A glutamate juts from a helix of this bacterial TetR family transcriptional regulator, and in the starting model an arginine and a lysine from a nanobody both reach for it. Around it lies an acidic surface made of helices and an adjoining loop. All structures and outcomes here were computed, with nothing measured in a lab.

The target: MMIRQMDQEHAKARRKPRSDSVRNRERLLEAATAVFRLGGAHTSLEAVAREAGVGIGTLYRHFPTREALFDAVYRHEVDLLADLARELSTDADPVAALKAWLQANVRLVATKKGMIEGLQLAVVGSSELKAYSYERMVEAIGLLLDRAASAGTIRDDVSPDELLRTLLGIFYSHGPADWQPTALRMVDVFVDGLRKR

The starting nanobody: QVQLVESGGGLVQPGGSLRLSCAASGFTFRFRDMTWVRQAPGKGPEWIATISYDGSTEYDDSTKGRFTISRDNAKNTLYLQMTSLKPEDTALYYCAKVLPFGGLGELLRSPYRGPGTQVTVSS

Backbone model:
């Protein structure tokens, strides 16, 4: 059930379990992000529950399937990136803000790769999740790109969709080892290429 | 929250013309490719036309030459000018944001289209 400002995790029968449930769900999502972002041989549901300080049964109550956990964690990461774009949109340097946001995507990609491996997922992401992600990423890019282009600091002939496609190419075209420094460097090169001369 | 609202549908005689509008809010309209799709009762969805963020257009063969898609980024509005209307054009007309994946059925089930406007071509 959604969070409401109705605010009544006080009555034993109706609100207390919901309050605990929301707090546990948040802890599980943060723990999952932490565990899977690092990756490696020890990424597991047990590791997530341990990191969150809850029992494995609590994890299963919130996320009955591996796909449900993947969906929730991925949405969480996408939402954090959308929030970051809004925060960066007030930076004094629009080009630096755009670059910082693009580079911050390393977190989402690392978490996704860790989940695919650690959850042994054969099919990743529902159509709904893909659409949710696309919408939020395009809007985030549009906010930062439009600001930088309107300020006259970068070219105005690259769409948010084109930039998103380039970003995906940068982050997903590398081998499994040591991909992050290369991806971050390629984002830096790409953003320099967007600058007006 | 995405919001697309179509208008301008109605009853029109064969050979007539109609201009549909789609008011957009809640997203950065000028950076999105936009499309019109229609669905007649008991039939599958049909793609009509797409207009890219830069104004370039593409049309399905069945409506090419009769229908014109356009956009006004200053007003956050998408248009479909329809001429030489035929009874076969009777359908519910939707505007939508283009998704880079999936088919028309998926698009119509998604929250990225409007509720539609009815066009009825009849004597």
């Amino acid at each position: 059930m959604m969070i409401r400002q109705m605010d009544q995790e006080h009555a034993k029968a109706r609100r207390k379990p919901r309050s605990d449930s929301v707090r546990n769900r948040e802890r599980l999502l943060e723990a999952a992000t932490a565990v899977f972002r690092l990756g490696g041989a020890h990424t597991s549901l047990e590791a997530v529950a341990r990191e969150a300080g809850v029992g494995i049964g609590t994890l299963y109550r919130h996320f009955p399937t591996r796909e449900a956990l993947f969906d929730a964690v991925y949405r969480h990461e996408v939402d954090l990136l959308a929030d970051l774009a809004r925060e960066l949109s007030t930076d004094a340097d629009p080009v630096a803000a755009l670059k910082a946001w693009l580079q911050a995507n390393v977190r989402l990609v690392a978490t996704k790769k860790g989940m695919i491996e650690g959850l042994q997922l054969a099919v990743v992401g529902s159509s709904e999740l893909k659409a949710y992600s696309y919408e939020r990423m395009v809007e985030a890019i549009g906010l930062l790109l439009d600001r930088a282009a309107s300020a006259g600091t970068i070219r105005d002939d690259v769409s948010p969709d084109e930039l998103l496609r380039t970003l995906l190419g940068i982050f997903y075209s590398h081998g499994p080892a040591d991909w992050q420094p290369t991806a971050l460097r390629m984002v830096d090169v790409f953003v320099d290429g967007l600058r007006k001369r | 929250q995405v919001q697309l609202v179509e208008s301008g549908g109605g009853l029109v005689q064969p050979g007539g013309s109609l201009r549909l509008s789609c008011a957009a809010s809640g997203f950065t309209f000028r950076f999105r490719d936009m499309t019109w799709v229609r669905q007649a009762p008991g039939k599958g969805p049909e793609w009509i036309a797409t207009i890219s963020y830069d104004g370039s257009t593409e049309y399905d063969d069945s409506t090419k030459g009769r229908f014109t898609i356009s956009r006004d980024n200053a007003k956050n509005t998408l248009y479909l000018q329809m001429t030489s209307l035929k009874p076969e054009d009777t359908a519910l007309y939707y505007c939508a944001k283009v998704l880079p994946f999936g088919g028309l059925g998926e698009l119509l089930r998604s929250p990225y289209r409007g509720p539609g406007t009815q066009v009825t071509v009849s004597s």

Numbering runs sequentially along each chain, without an antibody scheme. That glutamate was the target's E135, and its partners were the binder's R32 in CDR1 and K97 in CDR3. Other CDR1 residues met the target's E139, D146 and P160, CDR2 touched its loop at S159, and CDR3 lay along its helix from S127 to E135. Each variant was made from the best design so far, called the reference, and compared with it.

After R to H at position 32 and P to I at position 100, the predicted affinity was far lower. In the reference, R32 formed a salt bridge with the target's E135 and P100 rested against its Y134. The variant could not be placed reliably. Histidine is shorter than arginine and mostly uncharged, so a lost salt bridge is plausible, though either substitution could be responsible.

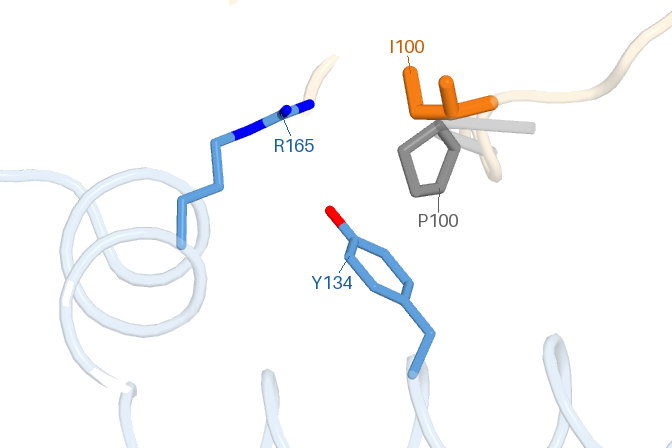
P to I at position 100 near the target's Y134 and R165, with the variant laid onto the earlier pose, the old side chain gray, the new one orange and target residues blue. Throughout, dashed lines are the polar contacts of just the one model drawn; the text follows the consensus of the predictions, so the two can differ.

The computed verdict on T to F at position 28 was weaker binding. T28 had hydrogen bonded to the target's E139 through both backbone and side chain, while the variant had no dependable pose. Phenylalanine lacks the hydroxyl, and its large ring may fit poorly here.

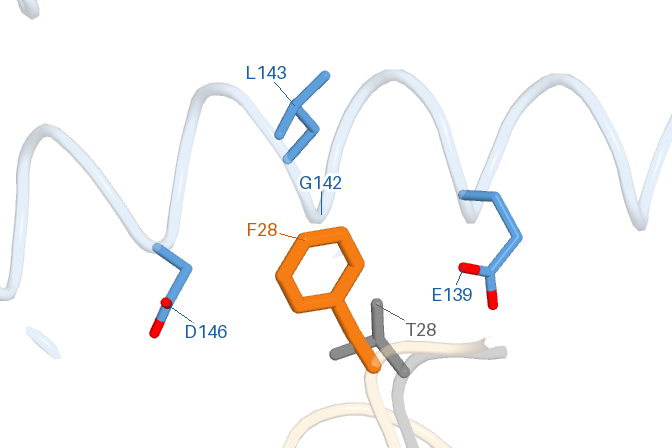
T to F at position 28, with the target's E139, G142, L143 and D146.

Computationally, the binder carrying F to E at position 27 and R to S at position 30 bound far less favorably than the reference. F27 had only grazed the target's E139, whereas R30 formed a salt bridge with its D146. The new pose was uncertain, but both substitutions made CDR1 more negative, which probably suited this acidic surface badly.

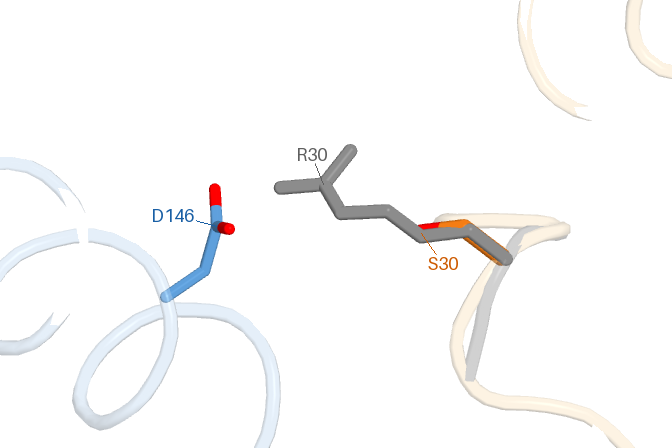
R to S at position 30 beside the target's D146, with the variant laid onto the earlier pose.

With Y to W at position 53 and L to V at position 99, the predicted affinity was far higher, and this variant became the reference. Y53 had packed against the target's S159, while W53 spread across D157, V158 and S159. V99 kept leucine's contact with the target's A131. Elsewhere, the binder's F31, R32 and K97 gained packing against L145, V138 and E135, respectively. Tryptophan's broader ring offers an appealing explanation, although the smaller valine may also have helped the binder settle.

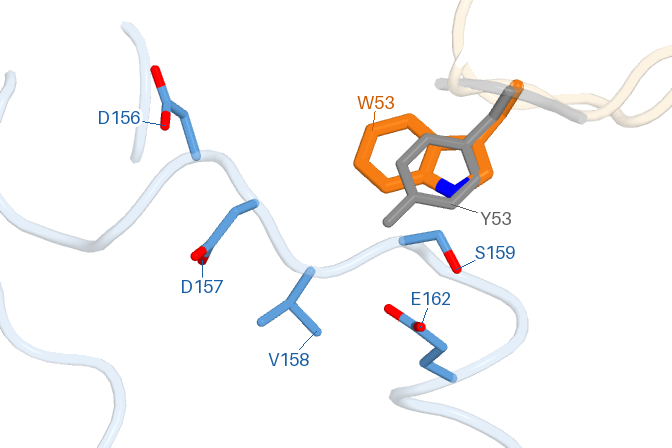
Y to W at position 53, beside the target's D156 through S159 and E162.

For R to Y at position 32, the modelled verdict was much weaker binding. Tyrosine kept the packing against the target's V138, added Y134 and hydrogen bonded to E139, but the salt bridge to E135 was gone. The binder's F31 traded L145 for V138 and E139, and its V99 traded A131 for Y134. The new contacts apparently could not make up for the lost charge pair and the rearrangement around it.

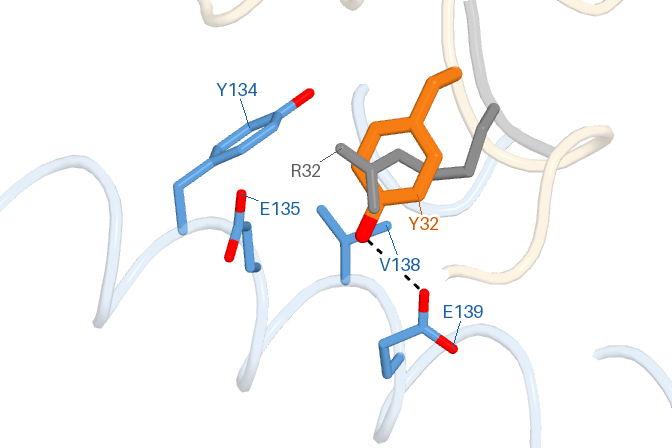
R to Y at position 32, among the target's Y134, E135, V138 and E139.

The binder with T to I at position 28 and P to S at position 100 was predicted to bind far less well than the reference. Its pose shifted, and I28 lay against the target's D146 without threonine's hydrogen bonds to E139. S100 both touched and hydrogen bonded to the target's Y134, which F101 now met too. However, the binder's K97 lost its packing against E135, and V99 and Y112 lost A131. Removing the rigid proline may have loosened CDR3, though this pair cannot establish that.

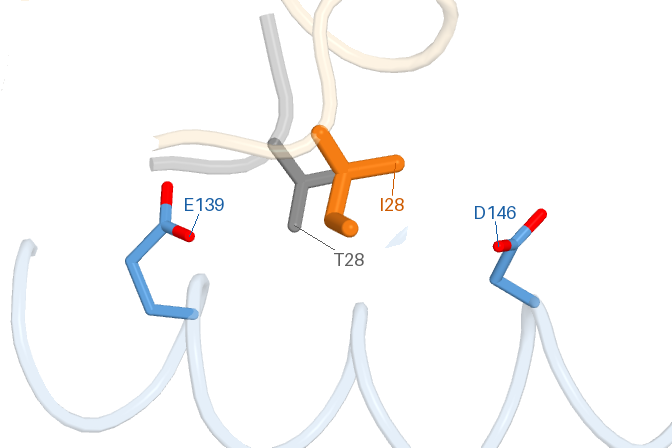
T to I at position 28, with the target's E139 and D146.

After R to L at position 32 and P to G at position 100, the expected affinity was far lower. The original residues had engaged the target's E135, V138 and Y134, and no trustworthy pose emerged without them. Leucine cannot form a salt bridge and glycine frees a backbone that proline restrains, so both could have contributed.

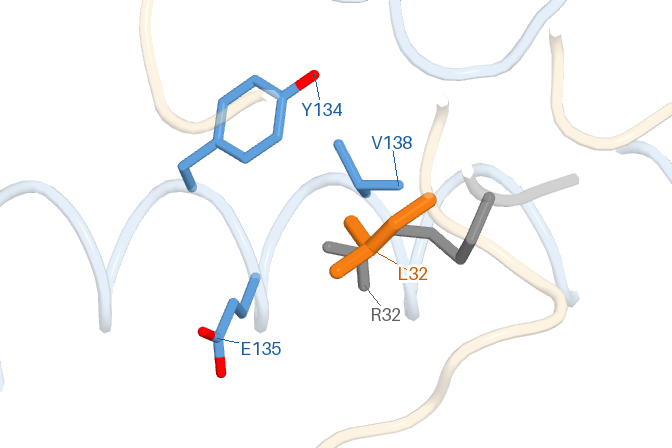
R to L at position 32, near the target's Y134, E135 and V138.

The computed verdict on P to S at position 100 and E to Q at position 106 was a large loss of binding. P100 had leaned on the target's Y134, and E106 had hydrogen bonded to its S127. The variant's placement was too uncertain to show what survived. Glutamine can still form hydrogen bonds, which casts some suspicion on the proline substitution, but the lost charge might matter too.

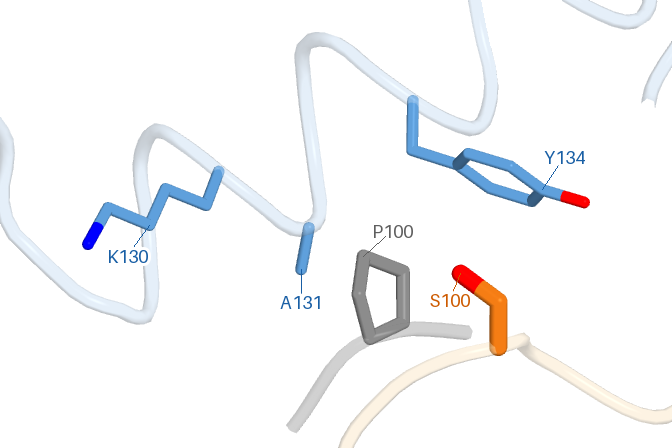
P to S at position 100, with the target's K130, A131 and Y134.

In the prediction, the binder carrying W to N at position 53 and E to T at position 106 bound far less favorably than the reference. It had no reliable pose. Asparagine probably could not cover the target's D157 to S159 as tryptophan had, and threonine may have been too short to reach S127.

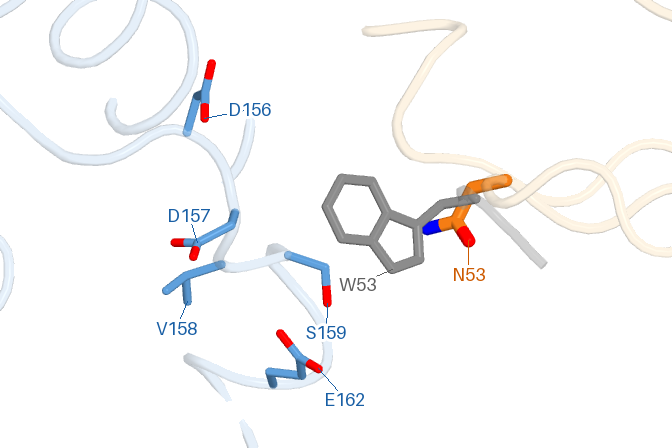
W to N at position 53, beside the target's D156 through S159 and E162.

Following R to I at position 32 and Y to I at position 112, the predicted affinity fell sharply. Both original residues had met the target's E135, with R32 also touching V138 and Y112 touching A131. The new contacts could not be read with confidence, but purely hydrocarbon side chains would seem poor company for a glutamate.

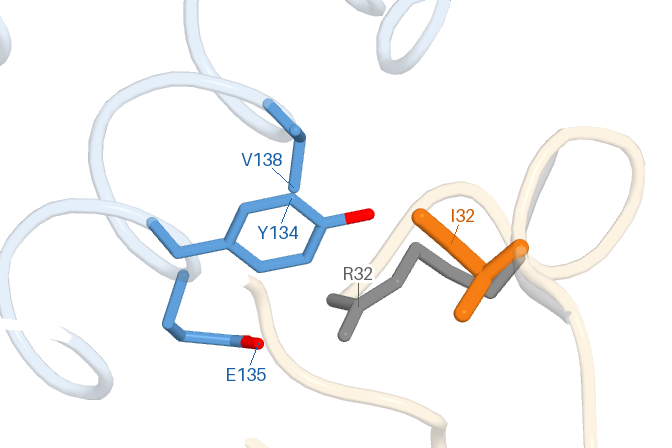
R to I at position 32 near the target's Y134, E135 and V138, with the variant laid onto the earlier pose.

For G to L at position 102, the modelled verdict was improved binding, making this the new reference. Glycine had made no consistent contact. Leucine packed against the target's S127 and A131, and the neighboring F101 gained a backbone hydrogen bond to S127. Those small target side chains probably left room on the helix for leucine to fill.

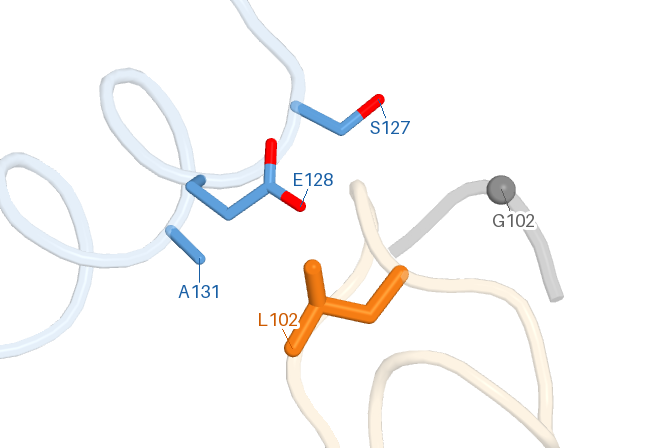
G to L at position 102 by the target's S127, E128 and A131, with the old binder laid onto the new pose.

Computationally, the binder with F to I at position 31 bound far less favorably than the reference. F31 had spanned the target's G142, L145, D146 and P160, whereas isoleucine reached only P160. The hydrogen bond from the binder's F101 to S127 also disappeared. A glycine leaves a hollow on a helix, and an aromatic ring apparently filled this one better than a shorter, branched side chain.

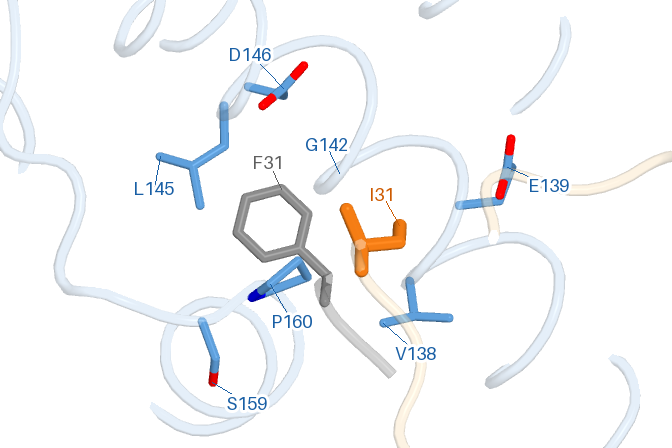
F to I at position 31, with target residues including G142, L145, D146 and P160.

After W to Y at position 53 and V to Y at position 98, the predicted affinity was lower. Y53 held only S159 of the target's loop, and the binder's F31 lost L145. V98 had just brushed the target's Y134, and Y98 found no lasting partner. The result fits a benefit from tryptophan's breadth, although the added bulk at position 98 may have had its own cost.

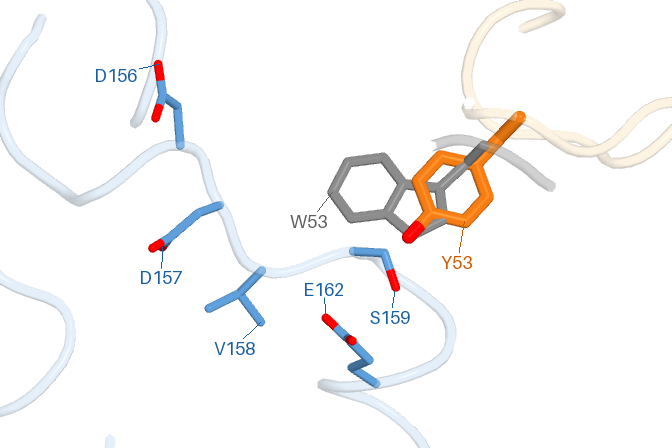
W to Y at position 53, beside the target's D156 through S159 and E162.

The computed verdict on T to I at position 28 and G to N at position 103 was stronger binding, and both substitutions entered the reference. I28 gave up the side-chain hydrogen bond to the target's E139 but kept the backbone one and packed against G142. N103 made no stable contact, and the binder's R32 lost its packing against V138. The gain could reflect isoleucine's packing or an effect of asparagine on CDR3's shape. Isoleucine's showing here suggests that its earlier pairing suffered from serine at position 100, though the reference had changed in between.

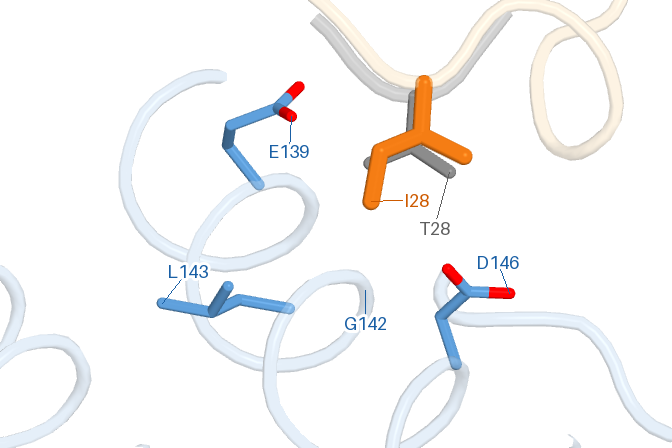
T to I at position 28, with the target's E139, G142, L143 and D146.

The binder carrying F to T at position 31 was predicted to bind far less well than the reference. Threonine kept the target's P160 but lost G142, L145 and D146, and the binder's I28 also came away from G142. R32 and K97 gained packing against the target's V138 and E135, evidently too little to compensate. As with isoleucine, the side chain was probably too short to bridge helix and loop.

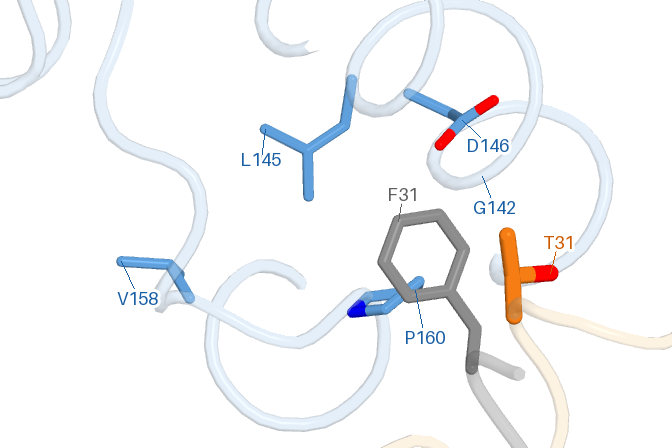
F to T at position 31, among the target's G142, L145, D146, V158 and P160.

The best design overall carried I28, W53, V99, L102 and N103. It was predicted to bind far better than the start, with a confidently modelled interface.

Its sequence: QVQLVESGGGLVQPGGSLRLSCAASGFIFRFRDMTWVRQAPGKGPEWIATISWDGSTEYDDSTKGRFTISRDNAKNTLYLQMTSLKPEDTALYYCAKVVPFLNLGELLRSPYRGPGTQVTVSS

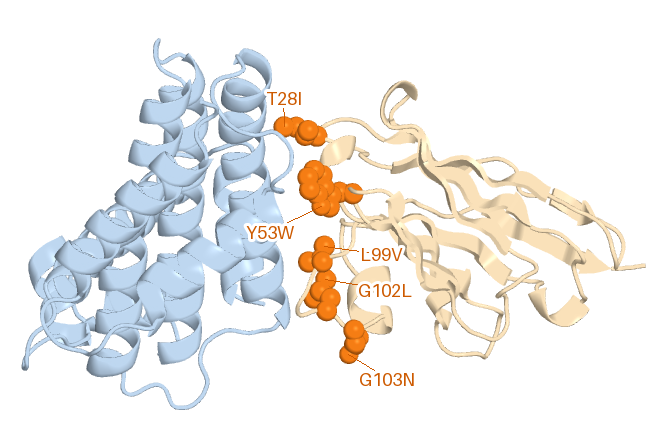
The final complex, with the target pale blue, the binder pale orange and the side chains that differ from the start as orange spheres.

Taken together, the predictions favored a binder that met this target's acids with positive charge: R32 and K97 at the target's E135, and R30 at its D146. They favored an aromatic ring at position 31, between the target's G142 and P160, and leucine at position 102 against its S127 and A131. Single substitutions supported R32, F31 and L102 directly, while the case for K97 rested on its contacts alone.

Paired substitutions gave more tentative support to R30, a broad tryptophan at position 53 over the target's loop, a compact hydrophobic residue at position 99 and proline at position 100 against the target's Y134. Position 28 accommodated threonine or isoleucine when its backbone stayed bonded to E139. The binder's F101 and Y112 supplied further aromatic packing along the helix, and E106 a hydrogen bond. The predictions argued against making CDR1 less positive, shrinking position 31 or 53, placing a bulky ring at position 28, or giving up the proline in CDR3.